# An antibody Fv against ribosomal protein uL11

An aspartate sat in a loop of the target, presenting its negative charge at a site otherwise built largely from helices rich in lysine, alanine and glutamate. The target was large ribosomal subunit protein uL11 from Ruegeria sp., and the binder was an antibody Fv. All structures and outcomes below were predicted computationally, and none was tested by experiment.

Target sequence: MAKKLVGSMKLQVPAGQANPSPPVGPALGQRGINIMEFCKAFNAKTADMEPGAPCPTVITYYQDKSFTMDIKTPPASYYLKKAAKIKSGANNPSRETAGTVTAAQVKEIAEAKMKDLNANDIEAAMQIILGSARSMGIEVK

Starting design: VH: QVQLVQSGAEVKKPGASVKVSCKAFGYISRELAMHWVRQAPGQGLEWVGWINPLFGVTNYAQKFQGRVTMTRDTSISTAYMELSRLRSDDTAVYYCARTRSYDGGFAIWGQGTMVTVSS VL: DIQMTQSPSSVSASVGDRVTIACRASESIYKFFNWYQQRPGKAPQLLIYAADTLESGVPSRFSGSGSGTDFTLTINSLQPEDFATYYCQQRLTPPVTFGGGTKLEIK

Structure prediction before any mutation:
Amino acid sequence: MAKKLVGSMKLQVPAGQANPSPPVGPALGQRGINIMEFCKAFNAKTADMEPGAPCPTVITYYQDKSFTMDIKTPPASYYLKKAAKIKSGANNPSRETAGTVTAAQVKEIAEAKMKDLNANDIEAAMQIILGSARSMGIEVK
Amino acid sequence: QVQLVQSGAEVKKPGASVKVSCKAFGYISRELAMHWVRQAPGQGLEWVGWINPLFGVTNYAQKFQGRVTMTRDTSISTAYMELSRLRSDDTAVYYCARTRSYDGGFAIWGQGTMVTVSS
Amino acid sequence: DIQMTQSPSSVSASVGDRVTIACRASESIYKFFNWYQQRPGKAPQLLIYAADTLESGVPSRFSGSGSGTDFTLTINSLQPEDFATYYCQQRLTPPVTFGGGTKLEIK
Repeated sequence: MAKKLVGSMKLQVPAGQANPSPPVGPALGQRGINIMEFCKAFNAKTADMEPGAPCPTVITYYQDKSFTMDIKTPPASYYLKKAAKIKSGANNPSRETAGTVTAAQVKEIAEAKMKDLNANDIEAAMQIILGSARSMGIEVK
Repeated sequence: QVQLVQSGAEVKKPGASVKVSCKAFGYISRELAMHWVRQAPGQGLEWVGWINPLFGVTNYAQKFQGRVTMTRDTSISTAYMELSRLRSDDTAVYYCARTRSYDGGFAIWGQGTMVTVSS
Repeated sequence: DIQMTQSPSSVSASVGDRVTIACRASESIYKFFNWYQQRPGKAPQLLIYAADTLESGVPSRFSGSGSGTDFTLTINSLQPEDFATYYCQQRLTPPVTFGGGTKLEIK
């Protein structure tokens, strides 16, 4: 018997650190989703990730209060800031450099994001990551 | 089609260290961790910890905290587990293992590395 | 830590028998639960993940059930190659923990 879809929503949830605090708890509660069940399932599904990594998550919920989740990889900007060991990109990327990464680190990030990137191969995925680095003022050495 | 191949058996004296390697062949997702599990002779399975290949983040079982170091070399698709200050009760087969997805089980296992600690 | 209690510790059965192995978690782990088979001298092999989903290549005579704290592995028509030790595992919360194992001996 098919479940009746009510809707979907998107949250950015920190890996291994989902909890009932805002914004997660109120957003889920407004839709009748069991907040603790979500947090435990999310944390189990992200248990092998770096703690606190921001995961864009699409939640589909149904009339019987069941739900599914699609956990996306962290944004390229997160990985690039971690690799460059910086907290933010450049205010003016065309005139200043906020940090540097290596080509090997770009490849690692591309491989980690491969499932979520619209790219046919690793070289195309790396070009997407390089574009993100340039827009943030991160140089590739 | 993914295969994990571990280094060969080791015999060590108490107080020494051992470093076990686990090389991956075939396609492997870089976002999923490599787990290490050990099994003493005639005993059950004991989780040691994991290493995530992206940035080398680790998580160790409390029992091994301070004695185990997990590392990786992504250029040769190899993970390592080093256990120091060996004792006789560290005698076990050490396995590397990984999942196909975050909510899956350990679908892929290395063949195991026997580590014998004897005086 | 979440403790996994497995029963029985051993069972003896004949080819063709139906065998049931139980595993209980010390707190709800929902369906973050797996079963493994380990033949003598071999690495463990995943049989069932997410409590009730067969791993690719596993014969259909194996089935899993349960959610929350109580889980069951069933082998419907025991074959000679099923002589092995079976382990349950939780993956809800680190540390990853396993049951103590059930040794299946074929008469």

Binder residues are marked VH or VL and numbered sequentially along each chain. Each design was made from the best so far, the incumbent, and compared with it.

## 1. VH Arg30 to His

In CDR-H1, VH Arg30 lay against target Glu111 and Ala112 and formed a salt bridge with the glutamate. With histidine in its place, the predicted interaction was undisturbed, and the starting design remained the incumbent. Histidine touched the same residues and hydrogen-bonded to target Glu111, suggesting that a full positive charge was dispensable here.

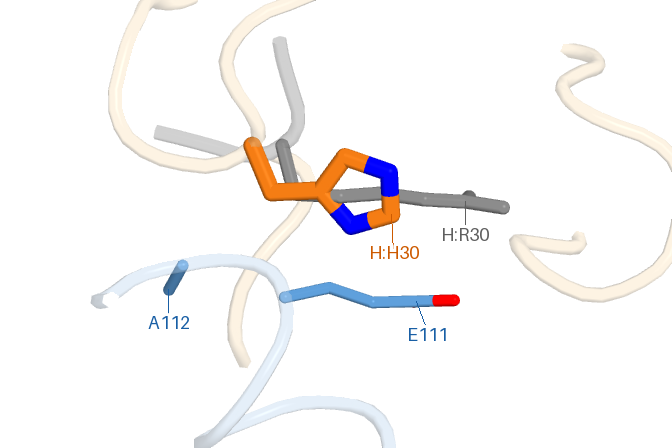
VH Arg30 to His beside target Glu111 and Ala112, with the old side chain gray, the new one orange and target residues blue. The close-ups each come from a single predicted structure, whose polar contacts are dashed; some don't hold up in repeat predictions, and the text doesn't count them.

## 2. VH Arg100 to Leu

VH Arg100, in CDR-H3, had no lasting contact with the target. Where it was changed to leucine, predicted affinity was preserved, and the incumbent stood. Leucine did not engage the target either, which probably explained why the loss of charge mattered so little.

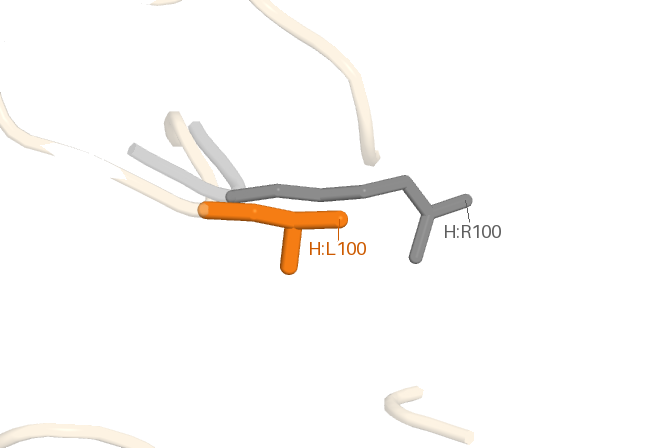
VH Arg100 to Leu, with no target residue near enough to be drawn.

## 3. VH Leu54 to Glu and VL Arg91 to Tyr

VH Leu54, in CDR-H2, rested on target Tyr79, Glu108 and Ala112, while VL Arg91, in CDR-L3, formed a salt bridge with the loop aspartate, target Asp48. Changing them to glutamate and tyrosine was expected to weaken the complex greatly, and neither mutation was kept. No reliable binding arrangement emerged. Plausibly, the design suffered both from placing an acid near target Glu108 and from removing a positive partner of Asp48.

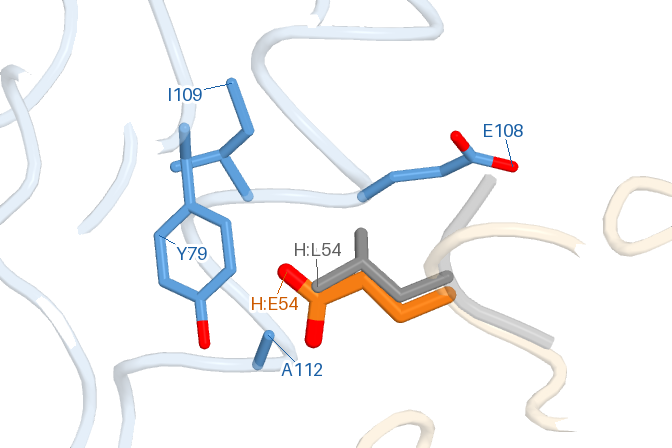
VH Leu54 to Glu, laid onto the earlier design's pose, with target Tyr79, Glu108, Ile109 and Ala112.

## 4. VH Leu54 to Ile and VL Phe32 to Val

This design exchanged the same leucine for its isomer and put valine in place of VL Phe32, a CDR-L1 residue covering target Ala41, Ala44 and Lys45. As a result, computed affinity decreased sharply, and the incumbent stood. The pose was too uncertain for contacts to be read. Valine may have been too small to cover the helix, and isoleucine's branching may have fitted poorly, but their effects could not be separated.

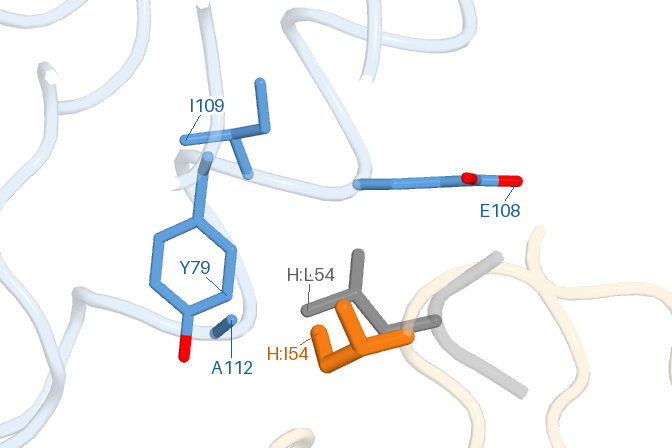
VH Leu54 to Ile among target Tyr79, Glu108, Ile109 and Ala112.

## 5. VL Arg91 to Tyr

Here tyrosine replaced VL Arg91, the salt-bridge partner of target Asp48, with no other change. Due to this mutation, the modelled interaction was undermined, and arginine was retained. Again no pose could be trusted, though loss of the charge pair was a likely cause. The penalty was smaller than in design 3, implying that VH Leu54 to Glu had added harm there.

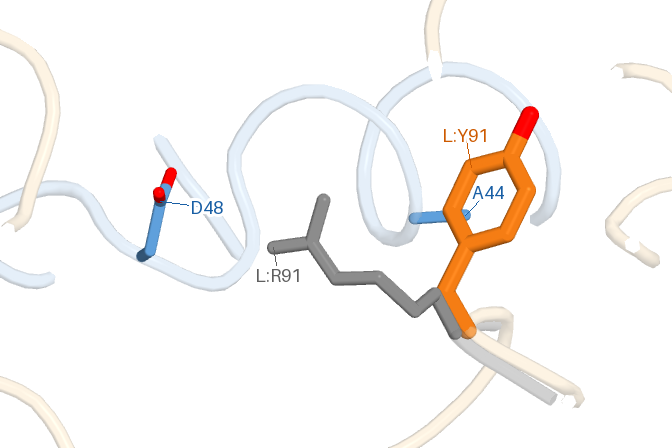
VL Arg91 to Tyr near target Ala44 and Asp48.

## 6. VH Glu31 to Pro

VH Glu31, in CDR-H1, formed a salt bridge with target Lys115. Where proline was substituted, the binder's predicted affinity climbed, and this design became the incumbent.

Proline settled against target Glu111 and Ala112. Next door, VH Arg30 lost its salt bridge and packing with Glu111 and came close to the like charge of target Lys115. A compact nonpolar residue apparently suited this helix well enough to outweigh those costs, perhaps because exposed salt bridges gain little in competition with water.

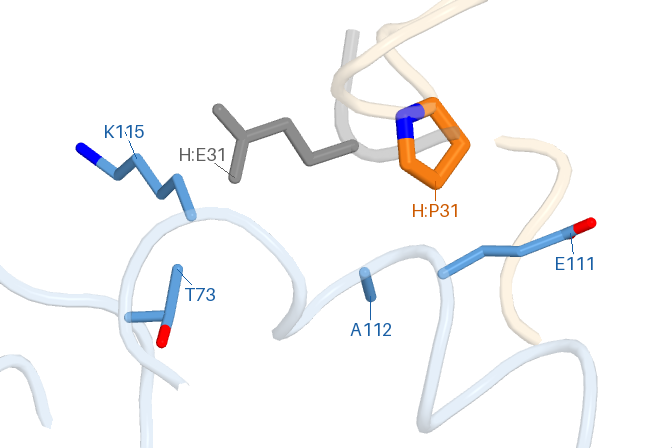
VH Glu31 to Pro with target Thr73, Glu111, Ala112 and Lys115.

## 7. VH Val57 to Asn and VH Thr99 to His

VH Val57, in CDR-H2, leaned on target Glu50, whereas VH Thr99, in CDR-H3, made no consistent contact. Asparagine and histidine in these positions were expected to weaken the complex, and the pair was set aside.

Asparagine only grazed target Met49, Glu50 and Pro51, and VH Phe55 lost touch with target Ala83. Hydrogen bonds appeared from VH His99 to target Asp48, and from VH Tyr27 and VH Arg30 to the target backbone. Looser CDR-H2 packing may have outweighed them, although neither mutation could be blamed alone.

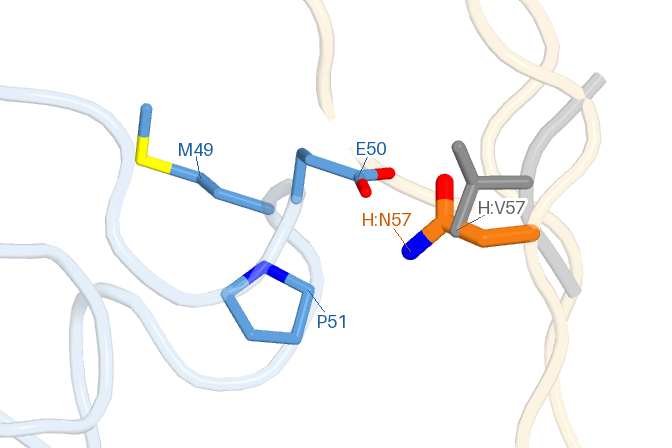
VH Val57 to Asn beside target Met49, Glu50 and Pro51.

## 8. VH Val57 to Thr and VH Tyr102 to Leu

The valine on target Glu50 now became threonine, and VH Tyr102, a CDR-H3 residue lying on target Lys45 and Met49, became leucine. As a result, predicted affinity increased greatly, and both mutations passed into the incumbent.

Threonine, shaped much like valine, kept the packing on target Glu50 and added a hydrogen bond to it. Leucine met the nonpolar target residues Met49 and Ile71. VH Pro31 reached target Tyr79, and VH Leu32 reached target Asp48 and Met49, while VH Trp50 lost its packing on Asp48 and hydrogen bonds from VH Asn52 and VH Thr74 lapsed. Both new side chains seemed well matched to their surroundings, but the credit belonged to the pair.

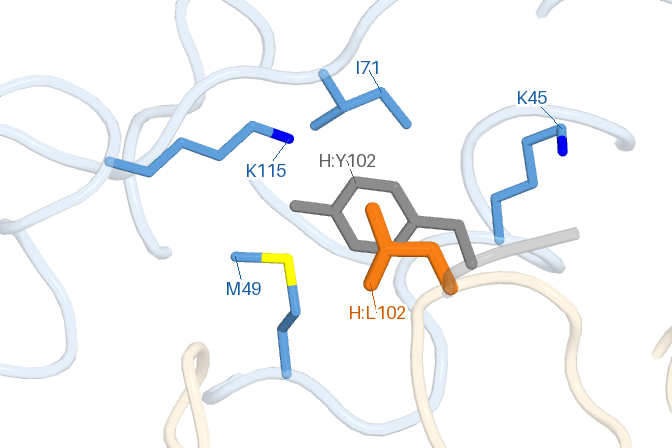
VH Tyr102 to Leu with target Lys45, Met49, Ile71 and Lys115.

## 9. VH Asn52 to Lys

VH Asn52, in CDR-H2, only brushed target Asp48, Met49 and Glu50. Due to its replacement by lysine, the computed interaction was severely undermined, and the incumbent stood.

Lysine hydrogen-bonded to the backbone of target Ala47 and Met49 and pressed on Asp48 and Met49, yet formed no salt bridge. Although some contacts appeared elsewhere, VH Leu32, VH His35 and VH Trp50 lost their packing on target Met49, Asp48 and Pro51, respectively. The longer side chain probably crowded the loop while leaving its own charge poorly compensated.

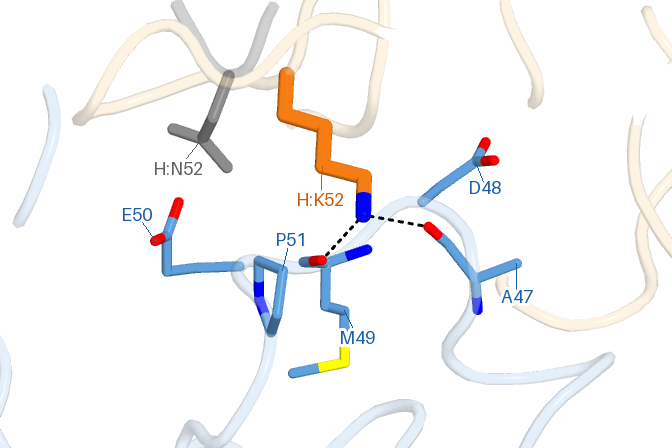
VH Asn52 to Lys against the target stretch from Ala47 to Pro51.

## 10. VH Tyr27 to Thr

VH Tyr27, in CDR-H1, lay against target Glu111 and hydrogen-bonded to its backbone. Where threonine was introduced, modelled affinity was preserved, and the incumbent was unchanged. The shorter residue made no persistent contact, so the tyrosine's interactions had apparently contributed little.

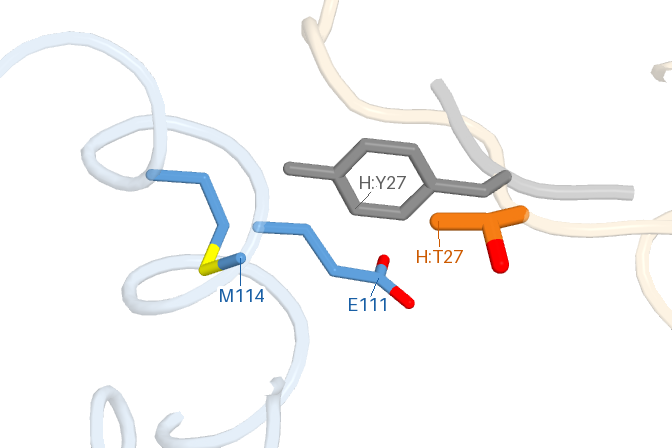
VH Tyr27 to Thr near target Glu111 and Met114.

## 11. VH Pro31 to Val

In the incumbent, VH Pro31 touched target Tyr79 and Ala112. Valine there was expected to leave the complex about as stable, and proline stayed. Valine kept the contact with target Ala112, while VH Arg30 regained its salt bridge with target Glu111. The gain in design 6 therefore seemed to come more from trading glutamate for a small nonpolar residue than from proline's rigidity.

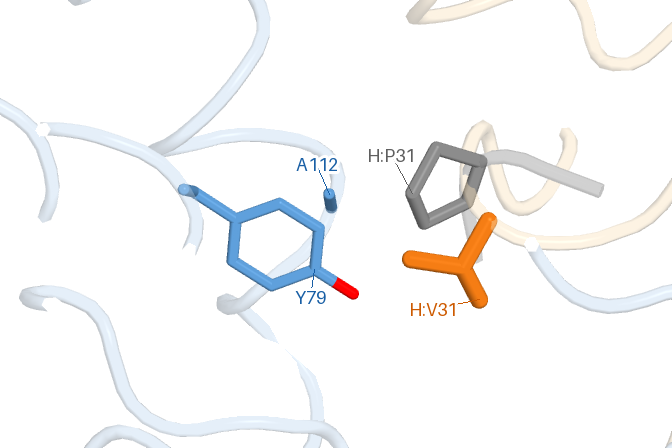
VH Pro31 to Val beside target Tyr79 and Ala112.

## 12. VH Trp50 to Tyr and VH Thr99 to Tyr

VH Trp50, in CDR-H2, rested on target Pro51, and VH Thr99 scarcely reached target Asp48. With both changed to tyrosine, predicted affinity held, and neither mutation was adopted.

VH Tyr50 hydrogen-bonded to the backbone of target Ala47 and lay against Asp48, which VH Tyr99 merely skimmed. Other hydrogen bonds formed as VH Pro31 and VH Leu32 lost packing, so gains and losses may have cancelled.

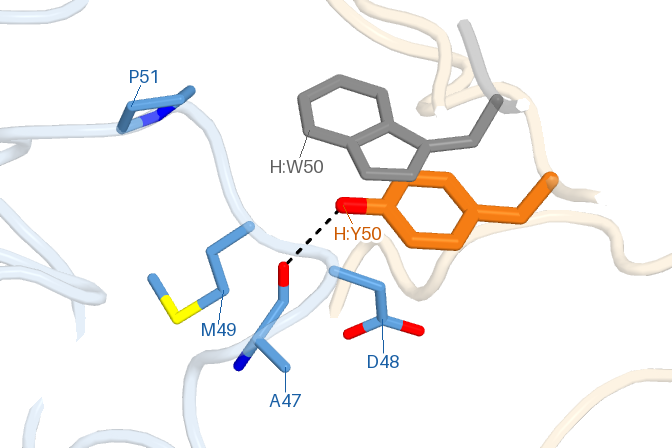
VH Trp50 to Tyr with target Ala47, Asp48, Met49 and Pro51.

## 13. VH Thr99 to Arg

VH Thr99, still at the fringe of target Asp48, was changed to arginine. As a result, computed affinity increased, and this design became the incumbent.

Arginine formed a salt bridge with target Asp48 and a hydrogen bond to the backbone of target Lys45. VL Arg91 gave up its own bridge, so the aspartate changed partners, and VH Leu32 and VH Leu102 drew away from target Met49. Reach combined with positive charge probably supplied what threonine, histidine and tyrosine had not, although the last two were tried only alongside other mutations.

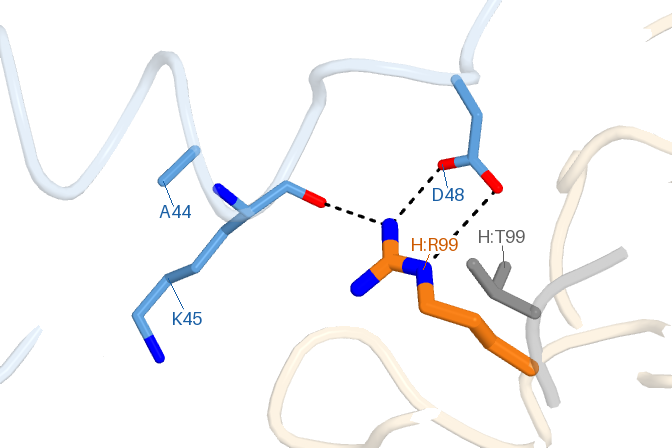
VH Thr99 to Arg with target Ala44, Lys45 and Asp48.

## 14. VH Asp103 to Leu

VH Asp103, in CDR-H3, formed a salt bridge with target Lys45. After its mutation to leucine, the predicted interaction was undisturbed, and aspartate was retained. Leucine found no stable contact, suggesting that this charge pair had added little net stability.

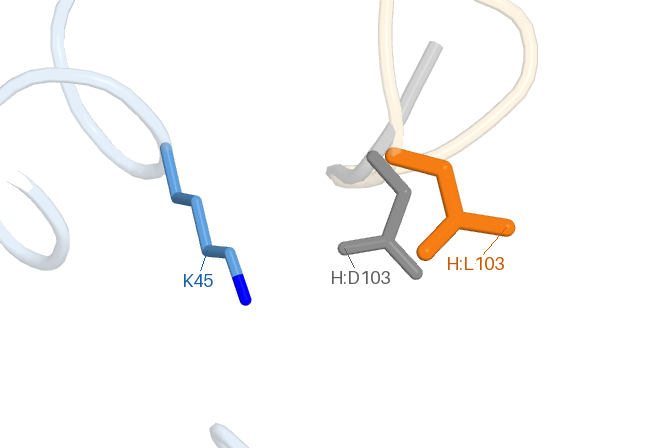
VH Asp103 to Leu near target Lys45.

## The final design and the target's preferences

The best of the series was design 13, predicted to bind far better than the start and modelled with a confident interface. Its mutations all lay in VH: Glu31 to Pro, Val57 to Thr, Thr99 to Arg and Tyr102 to Leu.

Final design: VH: QVQLVQSGAEVKKPGASVKVSCKAFGYISRPLAMHWVRQAPGQGLEWVGWINPLFGTTNYAQKFQGRVTMTRDTSISTAYMELSRLRSDDTAVYYCARRRSLDGGFAIWGQGTMVTVSS VL: DIQMTQSPSSVSASVGDRVTIACRASESIYKFFNWYQQRPGKAPQLLIYAADTLESGVPSRFSGSGSGTDFTLTINSLQPEDFATYYCQQRLTPPVTFGGGTKLEIK

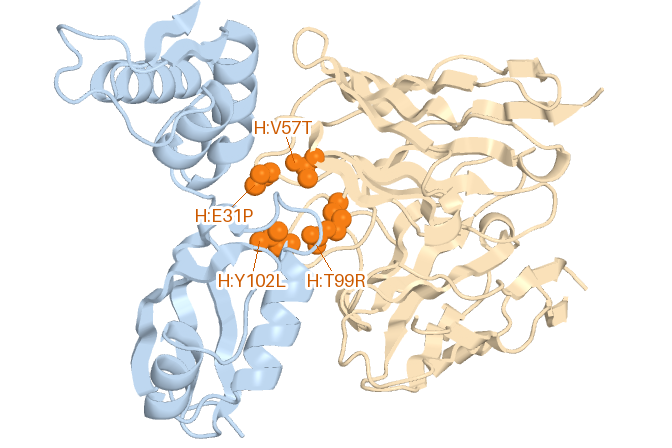
The whole final complex, with the target pale blue, the binder pale orange and the side chains that differ from the start as orange spheres.

The predictions favored an arginine paired with target Asp48, best supplied at VH 99, with hydrogen bonds from VH His35 and the backbone of VH Ala33, and with VL Arg91 retained nearby. They favored a small nonpolar residue at VH 31, and threonine at VH 57 together with leucine at VH 102. The best design also kept VH Leu54 and VH Phe55 around target Tyr79, and VL Phe32 over target Ala41 and Ala44.

The predictions disfavored lysine at VH 52, glutamate at VH 31 and probably VH 54, and leaving target Asp48 without a positive partner. They also went against VH Ile54 combined with VL Val32, and VH Asn57 combined with VH His99. VH positions 27, 30, 100 and 103 tolerated the replacements tried, even where a hydrogen bond or salt bridge was lost.